# Substitutions in an Antibody Fv Facing the Acidic, Phenylalanine-Centred Surface of a Bacterial Carrier Domain

The target is a carrier domain-containing protein from Bacteria. Carrier domains typically hold their cargo on a flexible arm attached to a conserved serine. All structures and outcomes described here are computed predictions; nothing has been measured in an experiment.

Target sequence: MKEKILNILKDIRPEFDFTASLNFIEDGMLDSFDIVTLVSELEDNFDVLIDGEDVIPENFDSIESIMNIIQKSKK

The binder is an antibody Fv, a VH and a VL domain, numbered sequentially along each chain rather than by an antibody scheme.

Starting Fv, VH and VL: VH: QVQLVESGPALVKPTQTLTLTCSFSGFSFSTKGLVVSWIRQPPGKALEWLALITSNDLAFYSSSLKTRLTISKDTSKSQVVLTMTNMDPVDTATYYCARYERPPGSKEPQLQLWGRGTLVTVSS VL: QPVLTQPPSASGTPGQRVTISCSGSSSDIGNLRISWYQQVPGTAPKLLIYGNDKRPSGVPDRFSGSKSATSASLAISGLQSEDEADYYCAAYGTDIDDLLVFGGGTKLTVL

The predicted pose of the binder on its target:
């Protein structure tokens, strides 16, 4: 799961090392459209449906946050 | 070949609900990576972003207008629909739909394909 | 959430180089990806520059973009009469509800 998420992030923003950040949003590594793109890629790659109410920056600011939102969105 | 075409009424009375349709032609409606935005421009004024919808039906709206806007898609018709309630003369504008694309060899998505726009006048 | 400020107008004569600025009002724009749109009166906007400095296919190389920590610039070299248009900078912000922000636009007149 973690490697797959890192590959998605690298494809969206190849200029950043997401393994070196404690908070992607505070570090300016993802903008609002990147989060929209990330959600679409996560849904496709993990076969989940992420609730629109969960699409907030805090849920996508780290690998752990992203893993938690994927697990929450499984059924 | 590849086009977006806006359609809807040219004239709307104050308080009425506006419904605009963005129809796609020259390409298949894809569930992956499709992002469509609506943008408006009052005559002689700046561009204003209104709303966005993804192929997965995630919808986002301008904060100042979100209580009046609904965006949806109809995959079977290759259409995106914008509804705006309680129209006012200040909402007179040309309304555009635009498609967001990631071209081959580029990792950076771009808002490249625009419709020609449709003028909506709000007048009693 | 960024506010993008552009001068309301600019002018030049054929053959000149003109720059149009786009500055942030409340935050450092250094992490933002700036795009530029040309709008000839009566037509839809056309993408000129994306990712601060990249040109899509079909855009002449006399259009160029650059960005610093506090501002972005569109440069038009070899100014031509068909360059008379409105020019908008745009960026994606950090706020999901105001996802795409446009500058106020700059009307370029070719004298």
């Amino acid at each position: 799961m973690k490697e797959k998420i890192l590959n998605i992030l690298k494809d969206i923003r190849p200029e950043f090392d997401f393994t070196a950040s404690l908070n992607f949003i505070e570090d300016g590594m993802l903008d609002s459209f990147d989060i929209v793109t990330l959600v679409s890629e996560l849904e496709d790659n993990f076969d989940v449906l992420i609730d629109g109410e969960d699409v907030i920056p805090e849920n996508f600011d780290s690998i752990e946050s992203i893993m938690n939102i994927i697990q929450k969105s499984k059924k | 070949q590849v086009q977006l075409v806006e359609s809807g009424p040219a004239l709307v009375k104050p308080t009425q609900t506006l419904t605009l349709t963005c129809s796609f032609s020259g390409f298949s409606f894809s569930t992956k990576g499709l992002v469509v935005s609506w943008i408006r421009q009052p005559p002689g004024k700046a561009l204003e972003w209104l709303a966005l919808i993804t192929s997965n039906d995630l919808a986002f709206y301008s904060s100042s207008l979100k209580t009046r806007l609904t965006i949806s898609k109809d995959t079977s018709k290759s259409q995106v629909v914008l509804t705006m309630t309680n129209m006012d003369p200040v909402d007179t504008a040309t309304y555009y739909c635009a498609r967001y694309e990631r071209p081959p060899g580029s990792k950076e998505p771009q808002l490249q394909l625009w419709g020609r726009g449709t003028l909506v006048t709000v007048s009693s | 959430q960024p506010v993008l400020t552009q001068p309301p107008s600019a002018s030049g004569t054929p053959g000149q180089r003109v720059t149009i600025s786009c500055s942030g009002s409340s935050s450092d724009i250094g992490n933002l990806r700036i795009s530029w749109y040309q709008q000839v009166p009566g037509t839809a906007p056309k993408l000129l520059i994306y990712g601060n400095d990249k040109r899509p296919s079909g855009v002449p190389d006399r259009f160029s973009g650059s960005k610093s920590a506090t501002s972005a610039s569109l440069a038009i070299s070899g100014l031509q009469s068909e360059d008379e248009a409105d020019y908008y900078c745009a960026a994606y912000g950090t706020d999901i509800d105001d996802l795409l922000v446009f500058g106020g636009g700059t009307k370029l007149t070719v004298l």

The site poses a mixed chemical problem. Target Phe33 stands at its centre, with Ile35, Val36, Val39 and Val55 offering further greasy surface. Around them lie acids: Asp11, Asp31, Asp34, Glu43 and Asp44. One basic residue, Arg13, interrupts the negative charge. A binder therefore has to bury hydrophobic surface and answer acidic groups within the same small footprint.

In the starting model, VH Val35, Leu52, Tyr100 and Pro109 gather around target Phe33, while VH Leu58 and Phe60 cover the valines. VH Arg102 and Lys107 pair with Asp11, and VH Asn56 hydrogen-bonds to Glu43. On the other chain, VL Arg33 forms salt bridges with Asp31 and Asp34, and the third CDR loop lies along Ser32. Each candidate below modifies the template, meaning the best design so far.

## 1. VL Gly93→Arg

Following VL Gly93→Arg, the target is predicted to be bound worse than by the template, which is retained. Gly93 sits in CDR-L3, where its backbone hydrogen-bonds with the backbone of target Ser32. Arg93 loses that bond and makes only marginal contact with Asp31 and Ser32. Elsewhere, VH Lys107 gives up its salt bridge with Asp11, and VL Arg33 gives up those with Asp31 and Asp34. A likely reason is size: a long side chain has little room where glycine lies against the target.

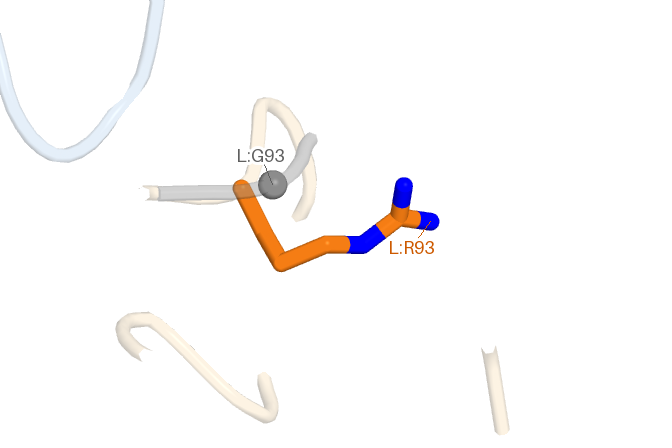
VL Gly93→Arg, with the old side chain in gray and the new one in orange; no target residue (blue in these close-ups) lies near enough to be drawn. Throughout, dashed lines are the polar contacts of just the one model drawn; the text counts only contacts that most of the models share.

## 2. VL Gly93→Ala

With VL Gly93→Ala installed, the binder is predicted to prove inferior, and the template stands. This is the smallest possible enlargement at the same CDR-L3 position. Ala93 keeps the backbone hydrogen bond with target Ser32, and VL Leu99 even gains contact with Val36. The listed contacts thus do not explain the loss. Slight crowding by the added methyl group is a possible cause, but only an inference.

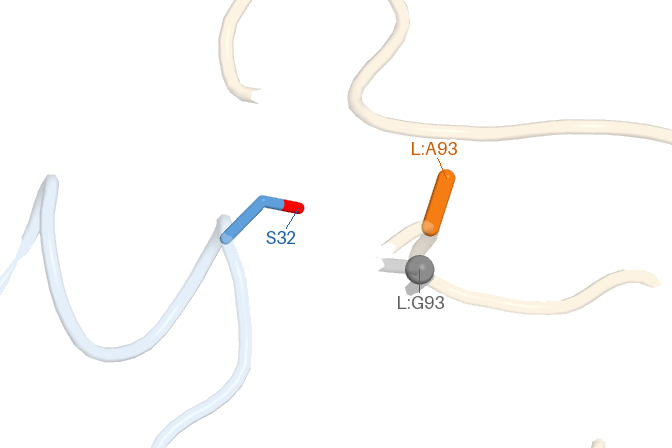
VL Gly93→Ala beside target Ser32.

## 3. VH Leu58→Phe / VH Pro109→Asn / VL Thr94→Ser

Swapped into the template, the VH Leu58→Phe / VH Pro109→Asn / VL Thr94→Ser change is predicted to boost binding, and all three substitutions are carried forward. In CDR-H2, Leu58 rests against target Val39 and Val55; Phe58 holds both and extends to Glu43, Ile50 and Gly52. In CDR-H3, Asn109 still lies against Phe33, as Pro109 does. In CDR-L3, Ser94 keeps the same fringe contact with Ser32 and Pro57. The larger aromatic surface of Phe58 may contribute, but the three arrive together and none can be credited alone.

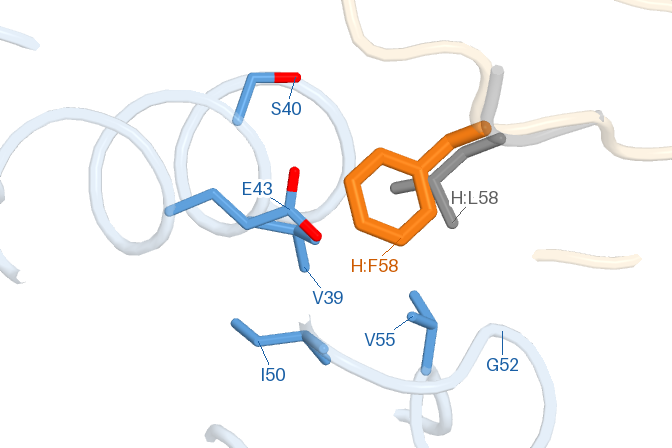
VH Leu58→Phe with target Val39, Ser40, Glu43, Ile50, Gly52 and Val55.

## 4. VH Tyr100→Phe / VL Arg33→Leu / VL Leu99→Val

Given VH Tyr100→Phe / VL Arg33→Leu / VL Leu99→Val, the variant is expected to fall short of the template, which remains in place. In CDR-H3, Tyr100 lies firmly against target Phe33, whereas Phe100 only grazes it. In CDR-L1, Arg33 bridges Asp31 and Asp34; Leu33 retains just the contact with Arg13. In CDR-L3, Val99 preserves both the backbone hydrogen bond to Ser32 and the contact with Phe33. New contacts from VH Lys32, VH Arg102 and VL Ile96 do not offset the loss. Uncharged leucine cannot pair with the two acids, which is a plausible cause, though the bundle does not isolate it.

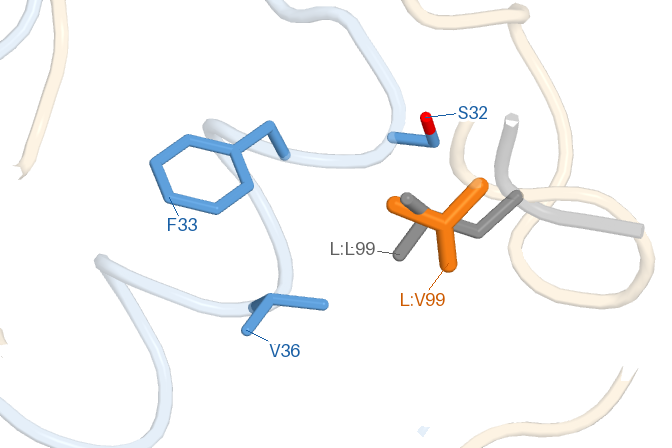
VL Leu99→Val with target Ser32, Phe33 and Val36.

## 5. VH Phe60→Tyr / VL Asn31→Trp / VL Ser94→Ile

For VH Phe60→Tyr / VL Asn31→Trp / VL Ser94→Ile, predicted binding is far lower, and the template is unchanged. Tyr60, in CDR-H2, covers the same target Val36 and Val55 as Phe60. Trp31, in CDR-L1, lies against Gly28 and Asp31, where Asn31 has only a glancing contact with Gly28. Ile94, in CDR-L3, stays peripheral, near Ile25, Ser32 and Pro57. VL Leu99 exchanges Phe33 for Val36, and VL Ile96 gains Val55. These changes do not account for so large a drop, nor do they show which substitution is responsible.

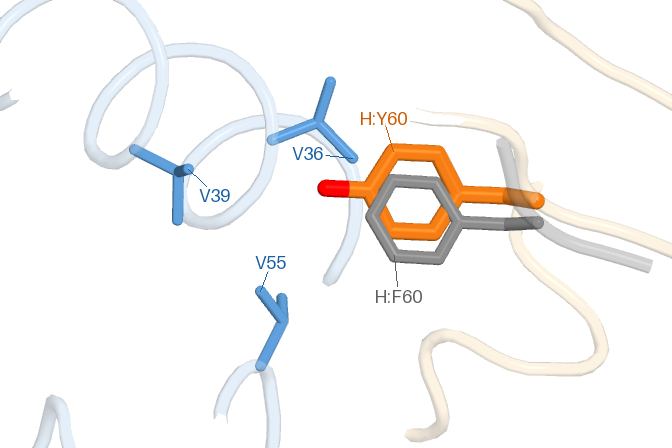
VH Phe60→Tyr with target Val36, Val39 and Val55.

## 6. VH Asn56→Ser

Next to the template, the VH Asn56→Ser variant is predicted to bind the target far worse, so Asn56 stays. This CDR-H2 residue hydrogen-bonds to target Glu43 and rests against Ser40. Ser56 loses both interactions, keeping only a faint contact with Glu43. A new backbone hydrogen bond from VL Asn31 to Arg13 does not compensate. The likely reason is reach: serine is polar too, but shorter than asparagine.

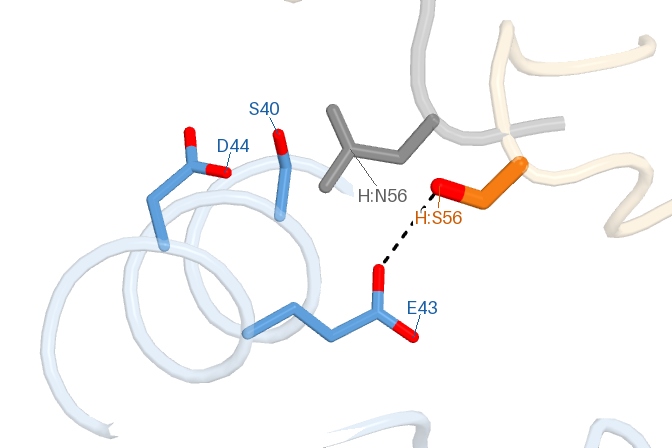
VH Asn56→Ser with target Ser40, Glu43 and Asp44.

## 7. VH Lys32→Arg / VH Phe58→Leu / VH Tyr100→Leu

Following VH Lys32→Arg / VH Phe58→Leu / VH Tyr100→Leu, the target is predicted to be bound far worse than by the template, which is kept. In CDR-H1, Lys32 pairs with target Glu41, while Arg32 pairs with Asp44 instead. In CDR-H2, Leu58 keeps Val55 but loses Val39, Glu43, Ile50 and Gly52. In CDR-H3, Leu100 has only slight contact with Phe33. The whole pose shifts, and VH Asn109 leaves Phe33 as well. Losing the aromatic ring at position 100 probably weakens the hold on Phe33, but the shares of the three substitutions cannot be separated.

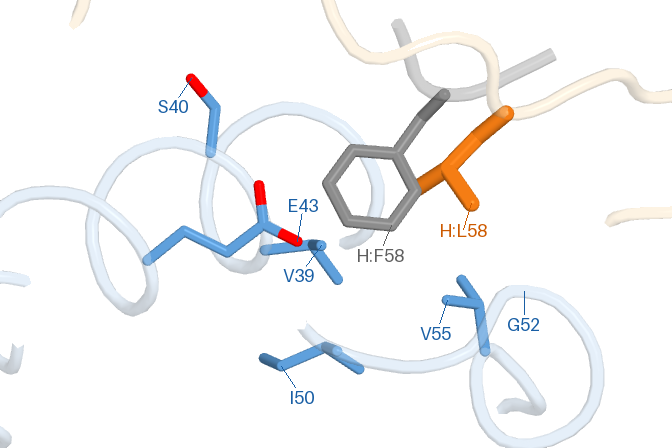
VH Phe58→Leu with target Val39, Ser40, Glu43, Ile50, Gly52 and Val55.

## 8. VL Asn31→Lys

With VL Asn31→Lys installed, the binder is predicted to prove equivalent, and the template is not replaced. Asn31, in CDR-L1, has only a glancing contact with target Gly28. The longer Lys31 side chain hydrogen-bonds to the backbone of Glu26. The contacts do not say why this extra bond brings no predicted gain; perhaps it merely replaces interactions with water.

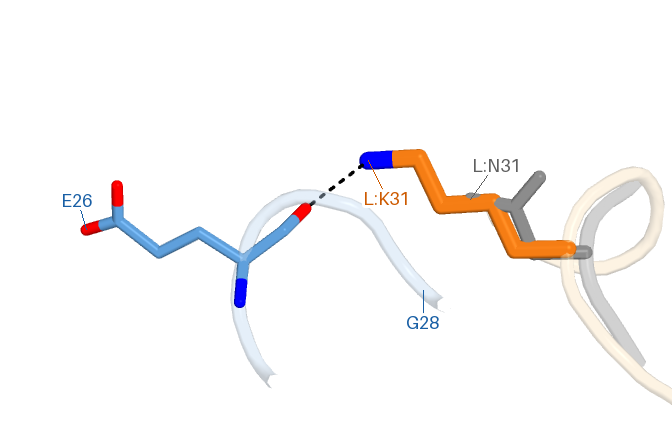
VL Asn31→Lys with target Glu26 and Gly28.

## 9. VH Leu52→Tyr / VH Phe58→Leu / VL Ile96→Leu

Swapped into the template, the VH Leu52→Tyr / VH Phe58→Leu / VL Ile96→Leu change is predicted to impair binding severely, and none of it is kept. In CDR-H2, Leu52 rests against target Phe33, but Tyr52 moves to Val36. Leu58 retains Gly52 and Val55 while losing Val39, Glu43 and Ile50, and VH Phe60 loses Val36. In CDR-L3, Leu96 keeps Ser32 and Ile35 and adds Val55, Ile56 and Pro57. Tyrosine's greater bulk may force position 52 away from Phe33, although the combined result cannot confirm that as the cause.

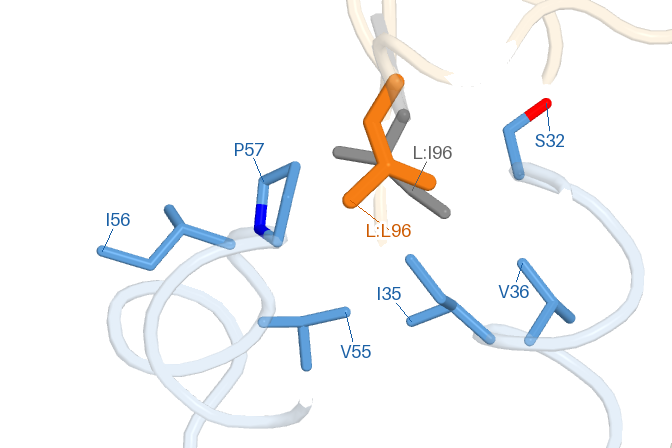
VL Ile96→Leu with target Ser32, Ile35, Val36, Val55, Ile56 and Pro57.

## 10. VL Tyr92→Phe

Given VL Tyr92→Phe, the variant is expected to equal the template, and Tyr92 remains. This CDR-L3 ring lies against target Asp31 and Phe33, and Phe92 covers the same pair. VL Leu99 loses its contact with Phe33, with no predicted penalty overall. The simplest inference is that the aromatic ring matters here and the hydroxyl group adds little.

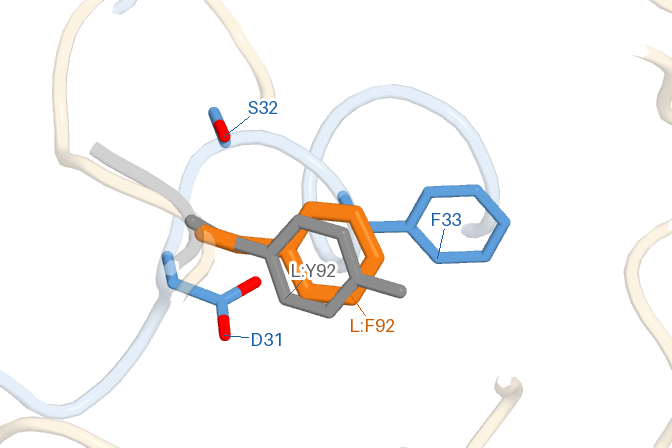
VL Tyr92→Phe with target Asp31, Ser32 and Phe33.

## 11. VH Leu52→Phe / VL Arg33→Lys / VL Ser94→Leu

For VH Leu52→Phe / VL Arg33→Lys / VL Ser94→Leu, predicted binding is far lower, and the template holds. In CDR-H2, Phe52 leaves target Phe33 for Val36, and neighbouring VH Phe58 loses Ile50. In CDR-L1, Lys33 keeps the salt bridge with Asp34 and the contact with Arg13 but loses Asp31. In CDR-L3, Leu94 has only weak contacts, with Ile25, Leu30, Asp31 and Pro57. Lysine carries the same charge as arginine in a smaller group, which may be why it answers one acid instead of two. How much each substitution costs remains unresolved.

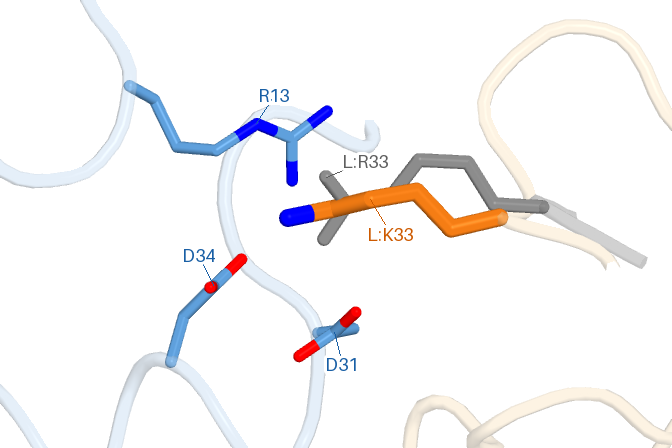
VL Arg33→Lys with target Arg13, Asp31 and Asp34.

## 12. VH Phe58→Leu / VH Phe60→Leu / VL Asn31→Lys

Next to the template, the VH Phe58→Leu / VH Phe60→Leu / VL Asn31→Lys variant is predicted to bind the target better, and all three substitutions are carried forward. In CDR-H2, Leu58 now covers target Val36 and Val55 in place of the wider patch under Phe58, and Leu60 only skims Val36. In CDR-L1, Lys31 again hydrogen-bonds to the backbone of Glu26. Because Lys31 alone is predicted neutral on this same template, the gain probably depends on the paired leucines or on the combination. The contacts around those leucines shrink, so they do not explain the improvement.

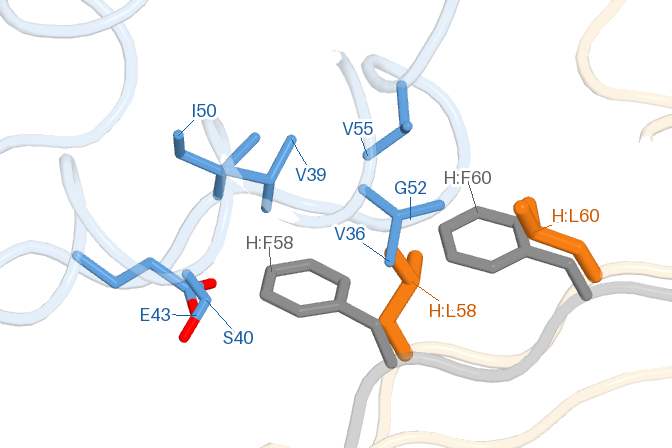
VH Phe58→Leu and VH Phe60→Leu with target Val36, Val39, Ser40, Glu43, Ile50, Gly52 and Val55.

## 13. VH Leu58→Val / VL Arg33→Tyr / VL Tyr92→Phe

Following VH Leu58→Val / VL Arg33→Tyr / VL Tyr92→Phe, the target is predicted to be bound far worse than by the template, which is retained. In CDR-H2, Val58 loses target Val36 and Val55, keeping faint contacts with Val39, Ser40 and Glu43; VH Asn56 also loses its hydrogen bond to Glu43. In CDR-L1, Tyr33 still lies against Arg13 but forms no salt bridge with Asp31 or Asp34. Phe92, in CDR-L3, covers the same surface as Tyr92. Neutral tyrosine cannot replace arginine's charge, a likely contributor alongside the shorter valine.

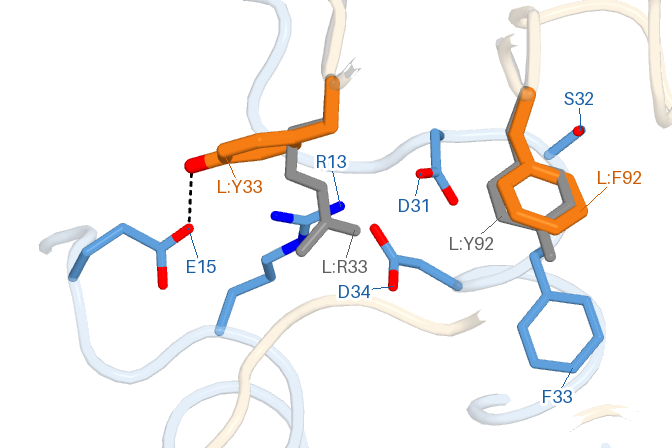
VL Arg33→Tyr and VL Tyr92→Phe with target Arg13, Glu15, Asp31, Ser32, Phe33 and Asp34.

## 14. VH Asn56→Lys

With VH Asn56→Lys installed, the binder is predicted to prove equivalent, and Asn56 stays in the template. In CDR-H2, Asn56 hydrogen-bonds to target Ser40 and Glu43. Lys56 gives up both bonds and forms a salt bridge with Asp44. This looks like an even trade: a longer, positively charged side chain finds another partner on an acidic surface.

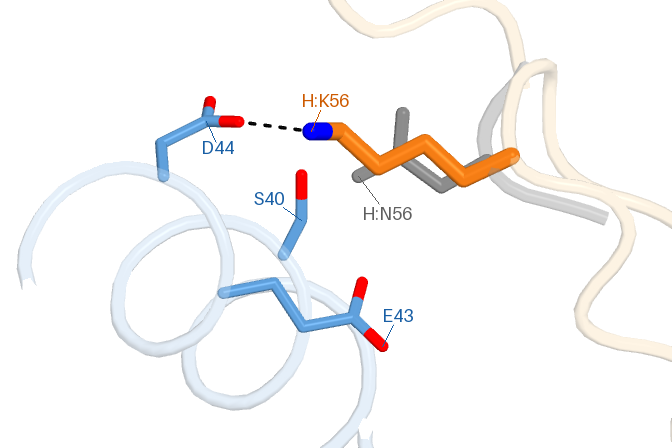
VH Asn56→Lys with target Ser40, Glu43 and Asp44.

## 15. VH Leu60→Gly / VL Arg33→Lys / VL Leu99→Ala

Swapped into the template, the VH Leu60→Gly / VL Arg33→Lys / VL Leu99→Ala change is predicted to impair binding severely, and the template is kept. Gly60, in CDR-H2, has no steady target contact, where Leu60 at least skims Val36. Lys33, in CDR-L1, again keeps target Asp34 but not Asp31. Ala99, in CDR-L3, loses both the backbone hydrogen bond to Ser32 and the contact with Phe33. VH Leu58 and VL Ile96 also lose contacts, while VH Thr54 gains Val36. Two substitutions remove hydrophobic bulk, a reasonable partial explanation that the bundle cannot apportion.

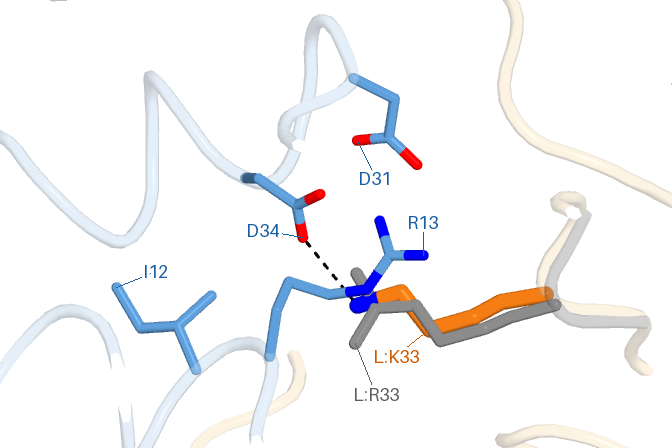
VL Arg33→Lys with target Ile12, Arg13, Asp31 and Asp34.

## 16. VL Ile96→Pro

Given VL Ile96→Pro, the variant is expected to surpass the template, and Pro96 is carried forward. In CDR-L3, Ile96 touches target Ser32 and Ile35. Pro96 keeps Ile35, releases Ser32 and adds Val55 and Pro57. Across the interface, VH Leu60 gains Val55 as VH Leu58 leaves it. Proline is both hydrophobic and rigid, so it may hold the loop ready for this greasy edge. Contact alone is not a sufficient reason, since Leu96 reaches the same residues within a candidate predicted to be far worse.

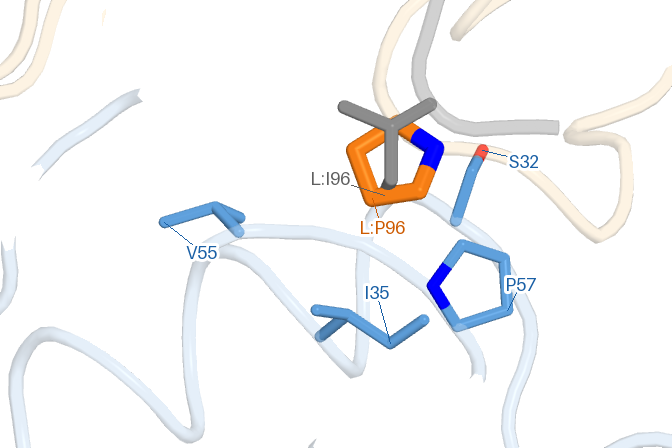
VL Ile96→Pro with target Ser32, Ile35, Val55 and Pro57.

## The resulting design

The variant carrying VL Pro96 is the overall best, predicted to bind far better than the starting Fv. It differs from the start by VH Phe60→Leu and Pro109→Asn, and by VL Asn31→Lys, Thr94→Ser and Ile96→Pro. VH position 58 has returned to its original leucine.

Final Fv, VH and VL: VH: QVQLVESGPALVKPTQTLTLTCSFSGFSFSTKGLVVSWIRQPPGKALEWLALITSNDLALYSSSLKTRLTISKDTSKSQVVLTMTNMDPVDTATYYCARYERPPGSKENQLQLWGRGTLVTVSS VL: QPVLTQPPSASGTPGQRVTISCSGSSSDIGKLRISWYQQVPGTAPKLLIYGNDKRPSGVPDRFSGSKSATSASLAISGLQSEDEADYYCAAYGSDPDDLLVFGGGTKLTVL

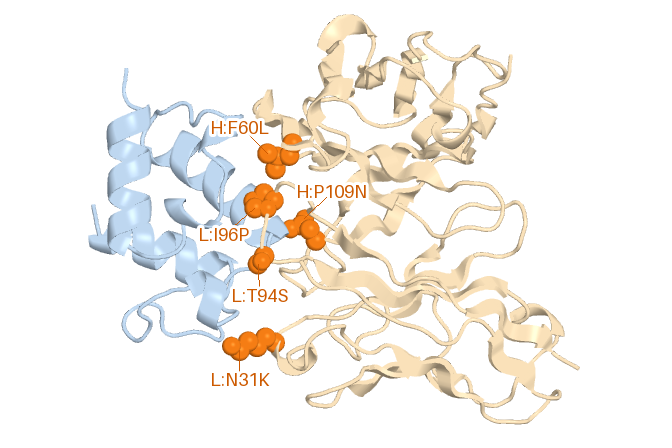
The whole final complex, with the target in pale blue, the binder in pale orange and the side chains that differ from the start as orange spheres.

## What this target wants from a binder

The predictions favor a binder that surrounds target Phe33 and answers the nearby acids. VH Tyr100 and VL Tyr92 supply aromatic surface to Phe33. Phenylalanine is predicted to serve equally well at VL 92, while VH 100 appears best left as tyrosine: Phe and Leu both loosen the contact, though only in mixed candidates. VH position 52 seems to prefer leucine, as Tyr and Phe both drift to Val36 in failing bundles.

VL position 33 calls for arginine, which spans Asp31 and Asp34 despite target Arg13 nearby. Lysine holds only one acid, and Leu and Tyr hold neither; every such replacement accompanies a predicted loss, though never alone. VH position 56 needs a polar side chain with reach: Asn and Lys are predicted equivalent, Ser far worse.

VL position 93 should stay glycine, since even alanine is predicted to cost binding. VL position 96 favors proline against Ile35, Val55 and Pro57. VL position 99 suits a hydrophobic side chain larger than alanine, with less certainty. At VH 58 and 60, leucines belong to the best design, but the preference depends on context: Phe58 arrives in one improved candidate and leaves in another. What to avoid is clearer: bulk against Ser32, lost positive charge beside Asp31 and Asp34, and short side chains where the surface needs reach.